Side-chain variation at the interface between a nanobody and a DUF7344 protein

The starting design was a nanobody (VHH) that lay across a mostly helical face of a DUF7344 domain-containing protein from Natrialbaceae, touching it with all three CDR loops. All structures and outcomes were computed rather than measured, with effects on binding judged from predicted complexes. Numbering is sequential along each chain.

Target sequence: MVFRCIWDMLDEIMAALANGHRRQLLVALLEHNPQEAVQTPEGVRVDGEQLANLQVEMYHNHLPRLEEAGFITWDREQHVVERGPQFEQIKPVLEVFEENANELPVDWP

Starting nanobody: QLQLVESGGGLVQAGGSMRLSCAASRNIRLPIVGWHRQAPGKQRELVAKIFDGSTVFADSVKGRFTISRDNTKNTVYLQMNSLKVEDTAVYYCAAGAWVFSVSYWGQGTQVTVSS

Here is the predicted structure of the unmutated complex.
Amino acid sequence: MVFRCIWDMLDEIMAALANGHRRQLLVALLEHNPQEAVQTPEGVRVDGEQLANLQVEMYHNHLPRLEEAGFITWDREQHVVERGPQFEQIKPVLEVFEENANELPVDWP
Amino acid sequence: QLQLVESGGGLVQAGGSMRLSCAASRNIRLPIVGWHRQAPGKQRELVAKIFDGSTVFADSVKGRFTISRDNTKNTVYLQMNSLKVEDTAVYYCAAGAWVFSVSYWGQGTQVTVSS
């Protein structure tokens, strides 16, 4: 069990980082906890297919995946995302990438 | 620490134009950059945002304002045309990795539109 947990966590960390939207949210959580989920702010109407598509992808794919891995907790009623019980496992990896961002591909996070 | 510094604000007559600039203190990969504003007695509101190569504008400024980004100078611009008295506010540069929230705020620059 310990052997599997160690390898599963690294694989889960790398899987979480394999998508730009997941990286963007995780880096945002590293900087400030909590974050707003997929709710459009009141008093502002945002037109654009890209933003609407992102909201759908986050709600139905990325947020559930990150929550299942334990990297976030997601309050669907309040539209709030917080660091999850396993965030301390991904945090050092995020910090290494952020500390070396100038050496990463231009699309990091 | 990342710092955002706005410039270009001031006094302008209604119908006039003004360009705001926001310089970042270092080269940071900021996929989401934008401008918010806060009028006296009101809450801070989104004005314009660059997201994934697209631009998004509040309805109140659509057609009058444009936003652009110069990654070589690490600077974001807000061009404001056909200014109205209602545009009077403190304008804040905003940036972050997450499209639905802001990680970094500038200290603000006052824009005053006189009739």
């Amino acid at each position: 069990m310990v052997f599997r947990c160690i390898w599963d966590m690294l694989d889960e960390i790398m899987a979480a980082l394999a998508n730009g939207h997941r990286r963007q949210l995780l880096v945002a959580l590293l900087e400030h906890n909590p974050q707003e989920a997929v709710q459009t702010p009141e008093g502002v109407r945002v037109d654009g297919e890209q933003l609407a598509n992102l909201q759908v992808e986050m709600y139905h794919n990325h947020l559930p995946r990150l929550e299942e891995a334990g990297f976030i907790t997601w309050d669907r009623e309040q539209h709030v995302v917080e660091r999850g019980p396993q965030f301390e496992q991904i945090k050092p990896v995020l910090e290494v990438f952020e500390e070396n961002a100038n050496e990463l591909p231009v699309d990091w996070p | 620490q990342l710092q955002l510094v706005e410039s270009g604000g001031g006094l302008v007559q209604a119908g006039g134009s003004m360009r705001l600039s926001c310089a970042a203190s270092r080269n940071i990969r900021l996929p989401i950059v934008g401008w918010h504003r806060q009028a006296p007695g009101k809450q801070r509101e989104l004005v314009a945002k660059i997201f994934d190569g697209s631009t998004v504008f509040a309805d109140s400024v659509k057609g009058r304002f444009t936003i652009s980004r110069d990654n070589t100078k690490n600077t974001v611009y807000l061009q404001m045309n056909s200014l109205k008295v209602e545009d009077t506010a403190v304008y804040y540069c905003a940036a972050g990795a997450w499209v639905f929230s802001v990680s970094y705020w500038g200290q603000g620059t006052q824009v005053t539109v006189s009739s």

In CDR1, P31 rested against target Q24. In CDR2, F51 covered target Q50, L51 and L54, S54 hydrogen-bonded to target Q50, and V56 met target V46. CDR3 placed W98 among target Q24, L25, A28, Q35 and M58, with F100 nearby. Throughout, target residues are labelled as such and all others belong to the nanobody. Each round was compared with the baseline, the best design up to that point.

1. The mutation F100→W in CDR3 improved the modelled interface and was carried forward. Phenylalanine had touched target A37, V38, L51 and Q55. Tryptophan kept target L51, lay along the target's Q39–P41 loop and hydrogen-bonded to the backbone of target Q39. Its larger ring and NH donor probably suited this loop.

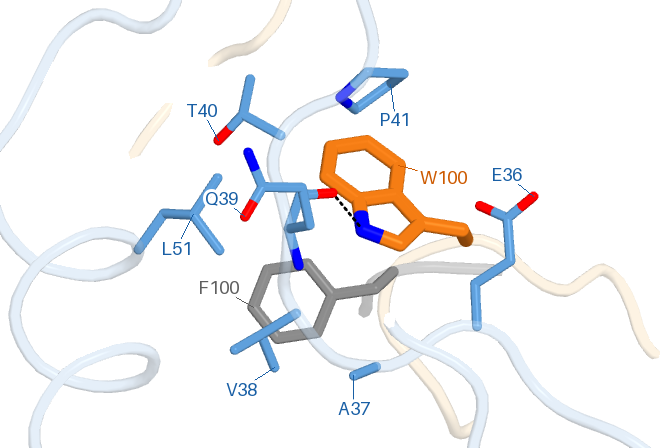
F100→W beside target E36–P41 and L51, with the old side chain gray, the new one orange and target residues blue. Here and below, any dashes link polar atoms that lie close in one sampled model; a bond that most other predictions lack is treated as absent in the text.

2. Combining P31→H, D52→S and V56→Y lowered predicted affinity, so the baseline stood. H31 still met target Q24, and S52 hydrogen-bonded to target Q50, but Y56 exchanged target V44 and V46 for target D47. The nanobody shifted and lost backbone bonds to target G43 and R45, perhaps because tyrosine fitted poorly against that strand.

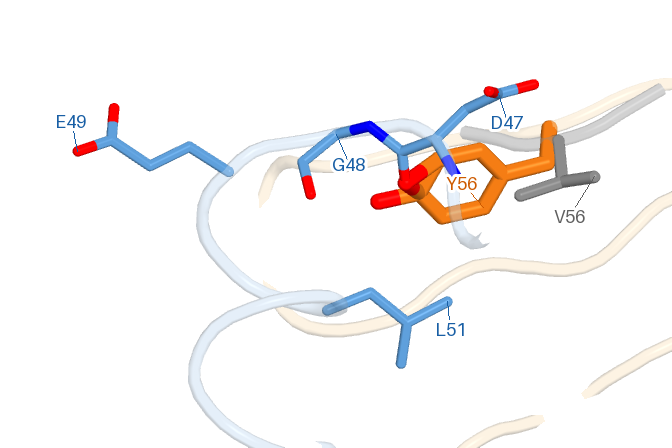
V56→Y near target D47–E49 and L51, with the old binder laid onto the new pose.

3. D52→K in CDR2 was computed to be strongly unfavorable. Aspartate had rested against target Q50, which lysine only grazed, and W100 lost target P41. The reversed charge or the long flexible chain may have been responsible, although the contacts did not explain so large an effect.

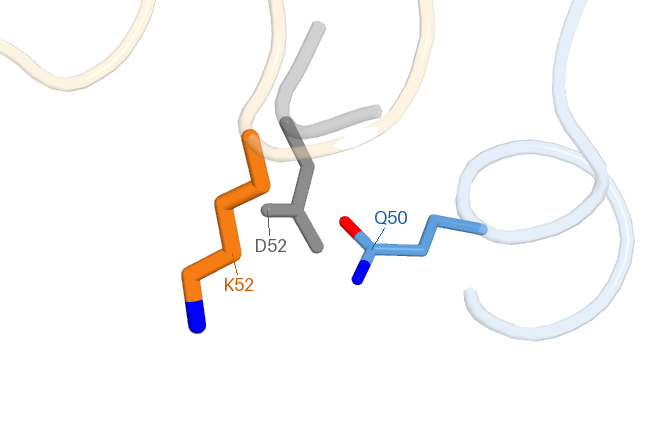
D52→K beside target Q50.

4. With F57→V, A97→V and S103→T, predicted affinity was higher, and all three entered the baseline. In CDR3, alanine had only brushed target Q24, whereas V97 reached target P109. Position 57 kept its backbone bond to target R45, and position 103 its hydrogen bond to target E31. Added nonpolar contact, including V99 against target L54, may have helped, but no mutation could be credited individually.

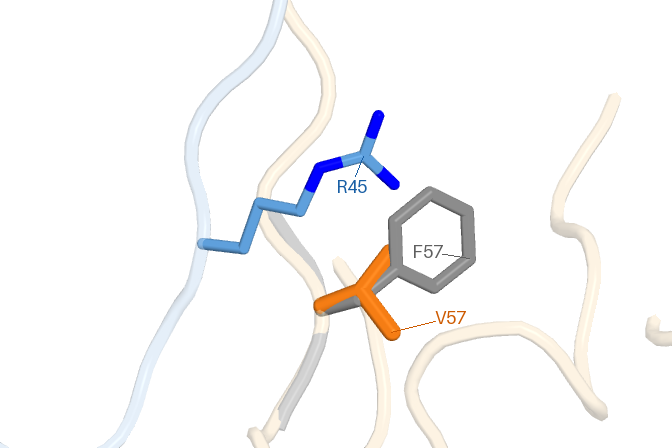
F57→V beside target R45.

5. The reversion W100→F made the modelled interface deteriorate sharply. Of the surface that tryptophan had covered, phenylalanine retained only target V38 and P41, and it could not donate the hydrogen bond to target Q39. The result agreed with round 1, and W100 stayed.

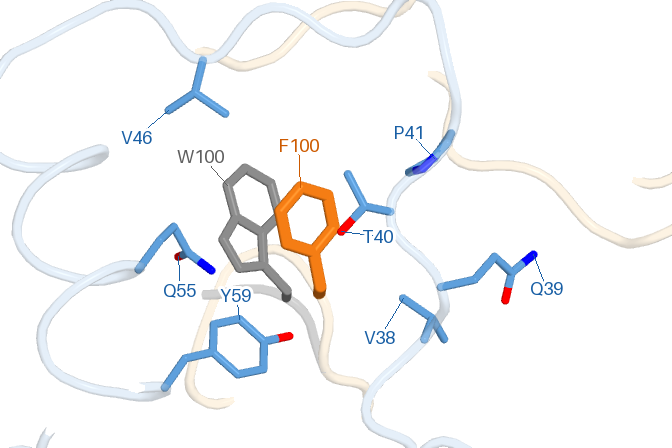
W100→F near target V38–P41, V46, Q55 and Y59, with the old binder laid onto the new pose.

6. F51→W, D52→Y and V97→I left predicted affinity essentially unchanged and were not adopted. W51 added target V46, Y52 added target H21 and L54, and I97 touched target Q24 in place of target P109. Meanwhile S54 lost hydrogen bonds to target D47 and Q50, which may have offset the broader aromatic contact.

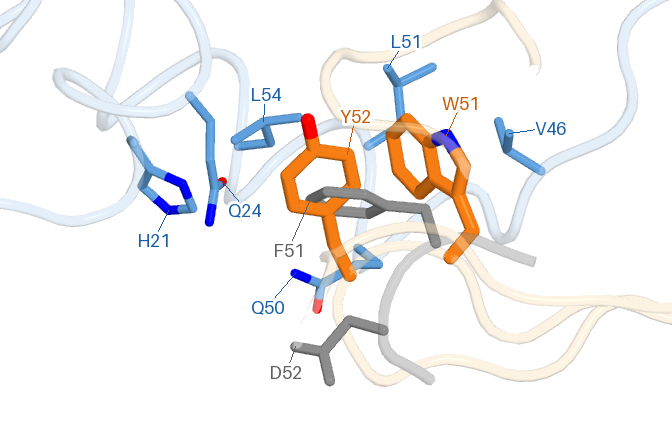
F51→W and D52→Y among target H21, Q24, V46, Q50, L51 and L54.

7. Predicted affinity was far lower after F51→L in CDR2. The ring had spanned target Q50, L51 and L54, whereas leucine reached only target L51. The nanobody moved, and D52 and S54 lost contacts with target Q50. Hydrophobicity alone thus seemed insufficient on this helix without the breadth of an aromatic ring.

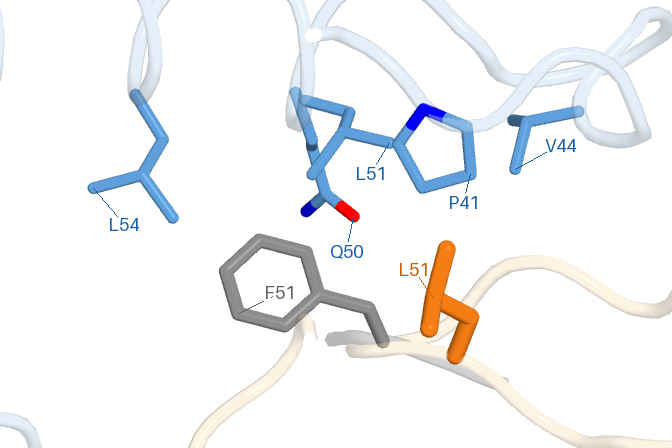
F51→L near target P41, V44, Q50, L51 and L54.

8. The CDR2 pair T55→Y and V56→W was computed to be highly unfavorable. T55 had made a backbone bond to target D47, and V56 had sat against target V44 and V46. Neither replacement held a steady contact in the shifted complex, suggesting that two bulky rings could not be accommodated along the target strand.

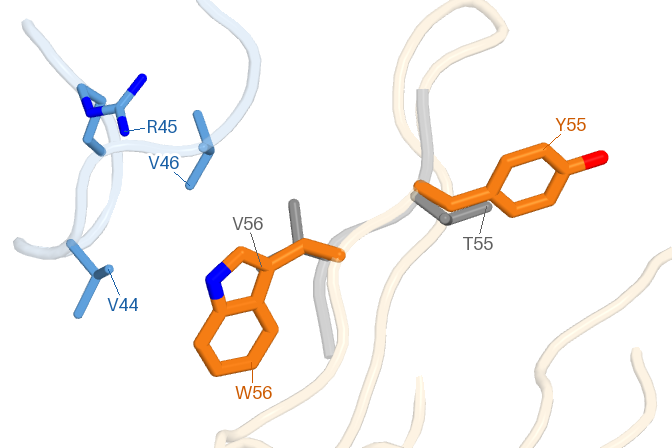
T55→Y and V56→W near target V44–V46, with the old binder laid onto the new pose.

9. The modelled interface deteriorated greatly with R26→Y, W100→Y and S101→T. Position 26 had no steady contact before or after, and T101 gained a hydrogen bond to target Q35. Y100 touched target A37, V38 and L51 but gave up target Q39–P41 and the backbone bond there, a plausible cause given round 5.

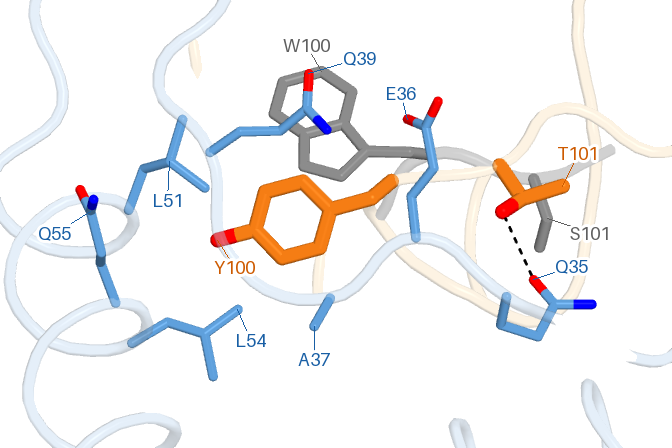
W100→Y and S101→T near target Q35–A37, Q39, L51, L54 and Q55.

10. P31→L with T103→S was computed to be favorable and became the baseline. Proline had by then lost steady contact, and leucine restored the CDR1 contact with target Q24. Position 103 switched its hydrogen bond from target E31 to target Q35. The nanobody resettled, bringing R26 into a salt bridge with target E98, N27 against target D107 and L30 against target G20. Closer engagement of CDR1 probably contributed, though the two mutations were not separated.

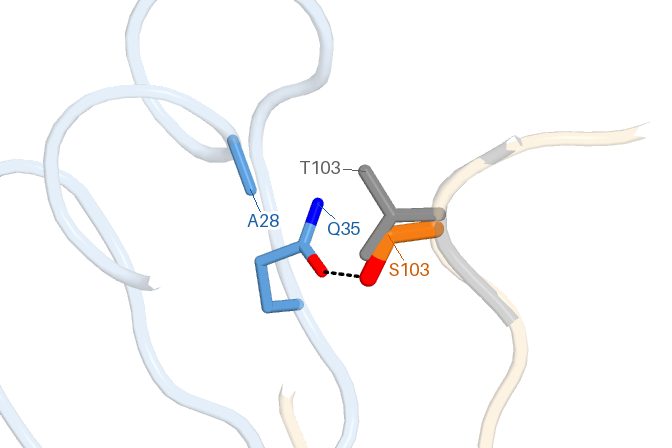
T103→S near target A28 and Q35, with the old binder laid onto the new pose.

11. L31→W and S54→R gave much lower predicted affinity. The variant could not be placed reliably on the target, so its contacts were unknown. In the baseline, L31 touched target Q24, and S54 hydrogen-bonded to the backbone of target E49–L51, a close fit that may have left no room for arginine.

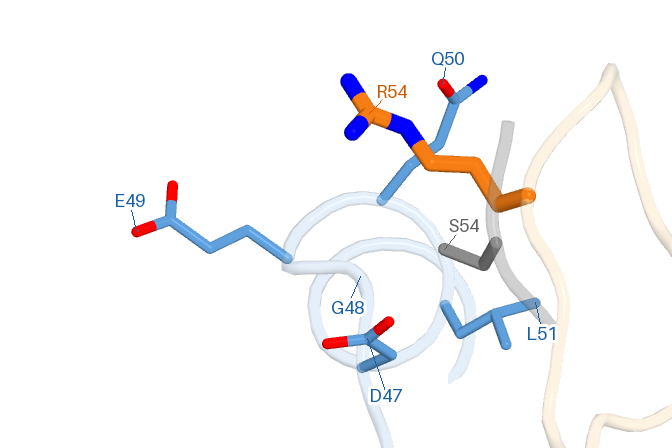
S54→R with target D47–L51.

12. With V57→Y and S103→K, the modelled interface deteriorated. Y57 preserved the backbone bond to target R45, and K103 replaced the hydrogen bond to target Q35 with salt bridges to target E31 and E98. However, the nanobody shifted, R26 lost its own bridge to target E98, and N27 left target D107. The new charge pairs apparently did not repay these losses.

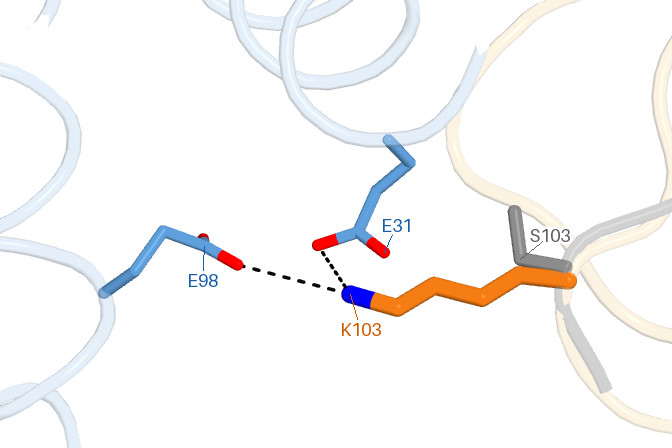
S103→K near target E31 and E98, with the old binder laid onto the new pose.

13. S54→I, V99→M and S103→N together were computed to be very unfavorable. Isoleucine touched target Q50 but made none of serine's hydrogen bonds. M99 only skimmed the target where valine had met target L51 and Q55, and N103 lost the bond to target Q35. With all three sites weakened and the nanobody displaced, the cause could not be apportioned.

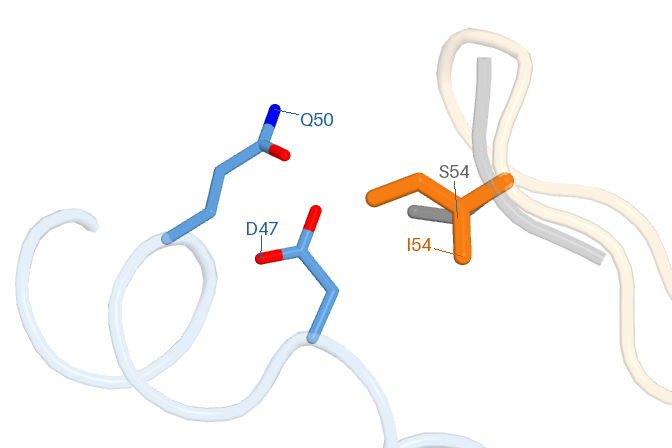
S54→I near target D47 and Q50, with the old binder laid onto the new pose.

14. Predicted affinity was much lower with R26→Y and S54→T. Y26 reduced the salt bridge with target E98 to a hydrogen bond. T54 still bonded to the side chain of target Q50 but not to the target's E49–L51 backbone, and T55 and V57 lost their backbone pairing. Even one extra methyl group may have crowded this site, although its effect was not isolated.

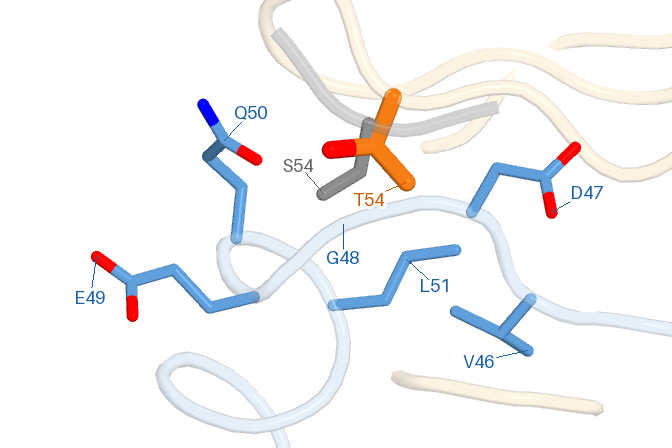
S54→T beside target V46–L51.

15. The CDR1 mutations L30→F and L31→R were computed to be unfavorable. L30 had touched target G20 and H21, and L31 target Q24, but neither replacement kept a steady contact. R26 and N27 also lost their partners as the nanobody shifted, suggesting that the leucines had helped to seat the loop.

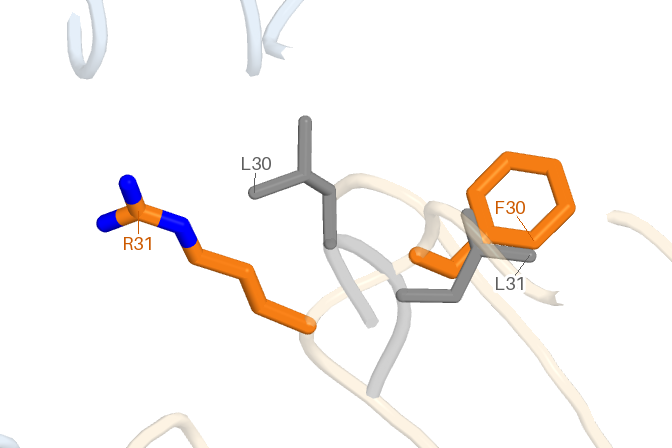
L30→F and L31→R, with the old binder laid onto the new pose and no target residue close enough to draw.

16. S54→I combined with W100→F caused a large deterioration of the modelled interface. I54 still touched target Q50 and L51, and F100 kept most of tryptophan's neighbors. Both sites lost their hydrogen bonds, however, including those that W100 now made to target T40 and Q55. Nonpolar contact seemed a poor substitute for them.

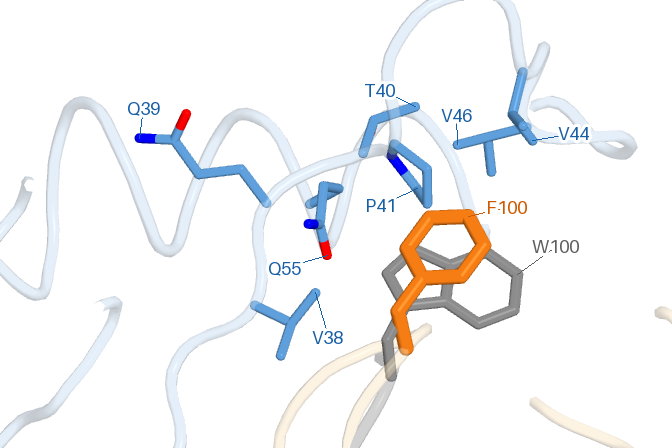
W100→F among target V38–P41, V44, V46 and Q55.

17. After D52→T and W100→L, predicted affinity was far lower. T52 stayed against target Q50 and gained a hydrogen bond to it. L100 retained target V38–T40 but fell short of target P41, V44 and V46 and made no hydrogen bonds, which made position 100 the likelier source of the decline.

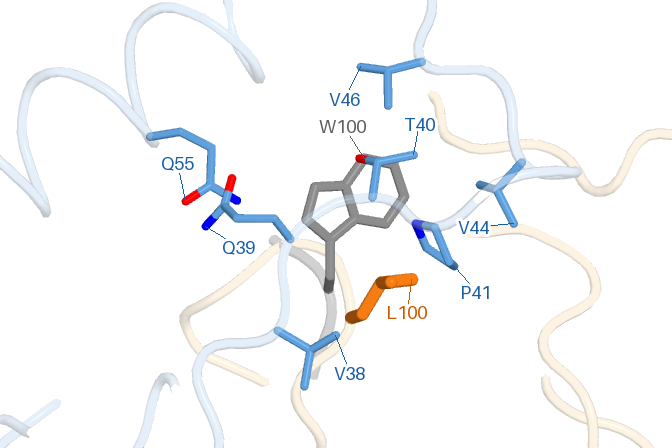
W100→L among target V38–P41, V44, V46 and Q55.

18. L31→W with T55→D was computed to be strongly unfavorable. W31 kept the contact with target Q24, but D55 lost the backbone bond to target D47, and V57 lost its bond to target R45. Repulsion between the new aspartate and target D47 may have loosened the strand pairing.

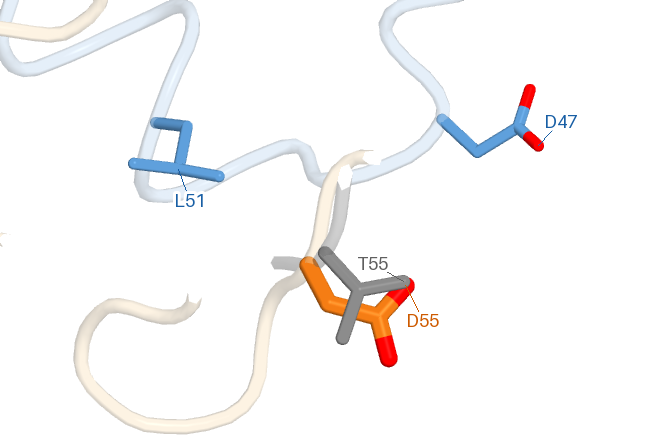
T55→D near target D47 and L51.

19. F51→P, S54→N and S101→R yielded far lower predicted affinity. No dependable arrangement of the complex emerged, so new contacts could not be read. The mutations removed the ring covering target H21, Q50, L51 and L54, the hydroxyl beside target E49–L51, and the small side chain next to target E36. Any of these losses could have mattered.

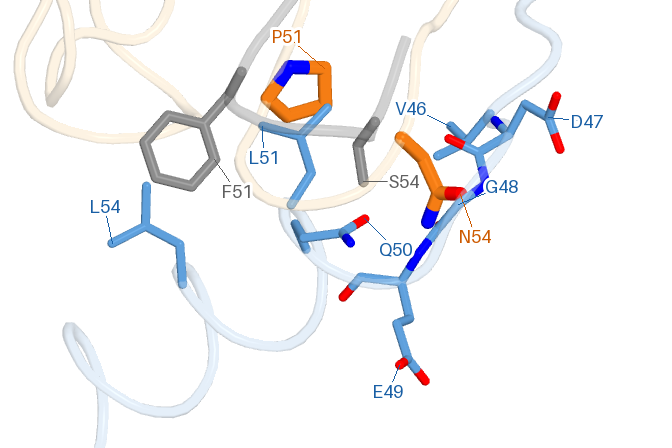
F51→P and S54→N near target V46–L51 and L54, with the variant laid onto the earlier design's pose.

The best design overall was that of round 10, which differed from the start by P31→L, F57→V, A97→V and F100→W. Its interface was modelled with confidence, and its predicted affinity was far higher than that of the starting design.

Final nanobody: QLQLVESGGGLVQAGGSMRLSCAASRNIRLLIVGWHRQAPGKQRELVAKIFDGSTVVADSVKGRFTISRDNTKNTVYLQMNSLKVEDTAVYYCAAGVWVWSVSYWGQGTQVTVSS

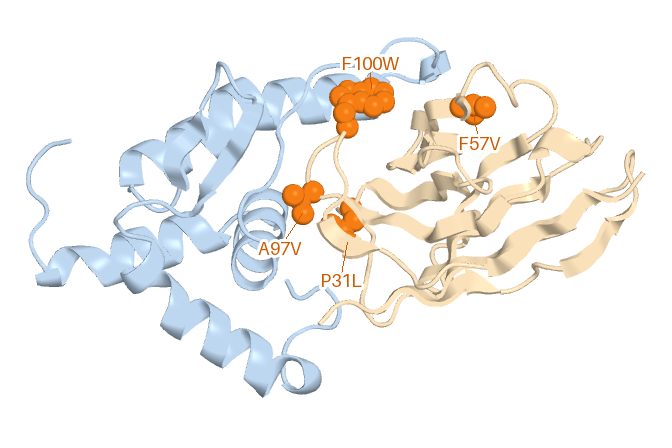
The final complex, with the target pale blue, the nanobody pale orange and side chains that differ from the start as orange spheres.

Against this target, the predictions favored an interface carried by CDR2 and CDR3. Single mutations gave the clearest support to tryptophan at 100, which both covered and hydrogen-bonded to the target's V38–P41 loop, and to an aromatic ring at 51 over target Q50, L51 and L54. Combined mutations pointed to a small serine at 54 against the target's E49–L51 backbone, and to compact, uncharged residues at 55 and 56 that let CDR2 pair with the target strand. Leucines at 30 and 31, valine at 97 and arginine at 26 opposite target E98 accompanied the best arrangement, as did the broad contacts of W98, which was never varied. The predictions disfavored smaller side chains at 100, leucine at 51 and lysine at 52. Less directly, they argued against enlarging position 54, placing bulky rings at 55 and 56 or an acid at 55, and gaining new salt bridges at the expense of existing contacts.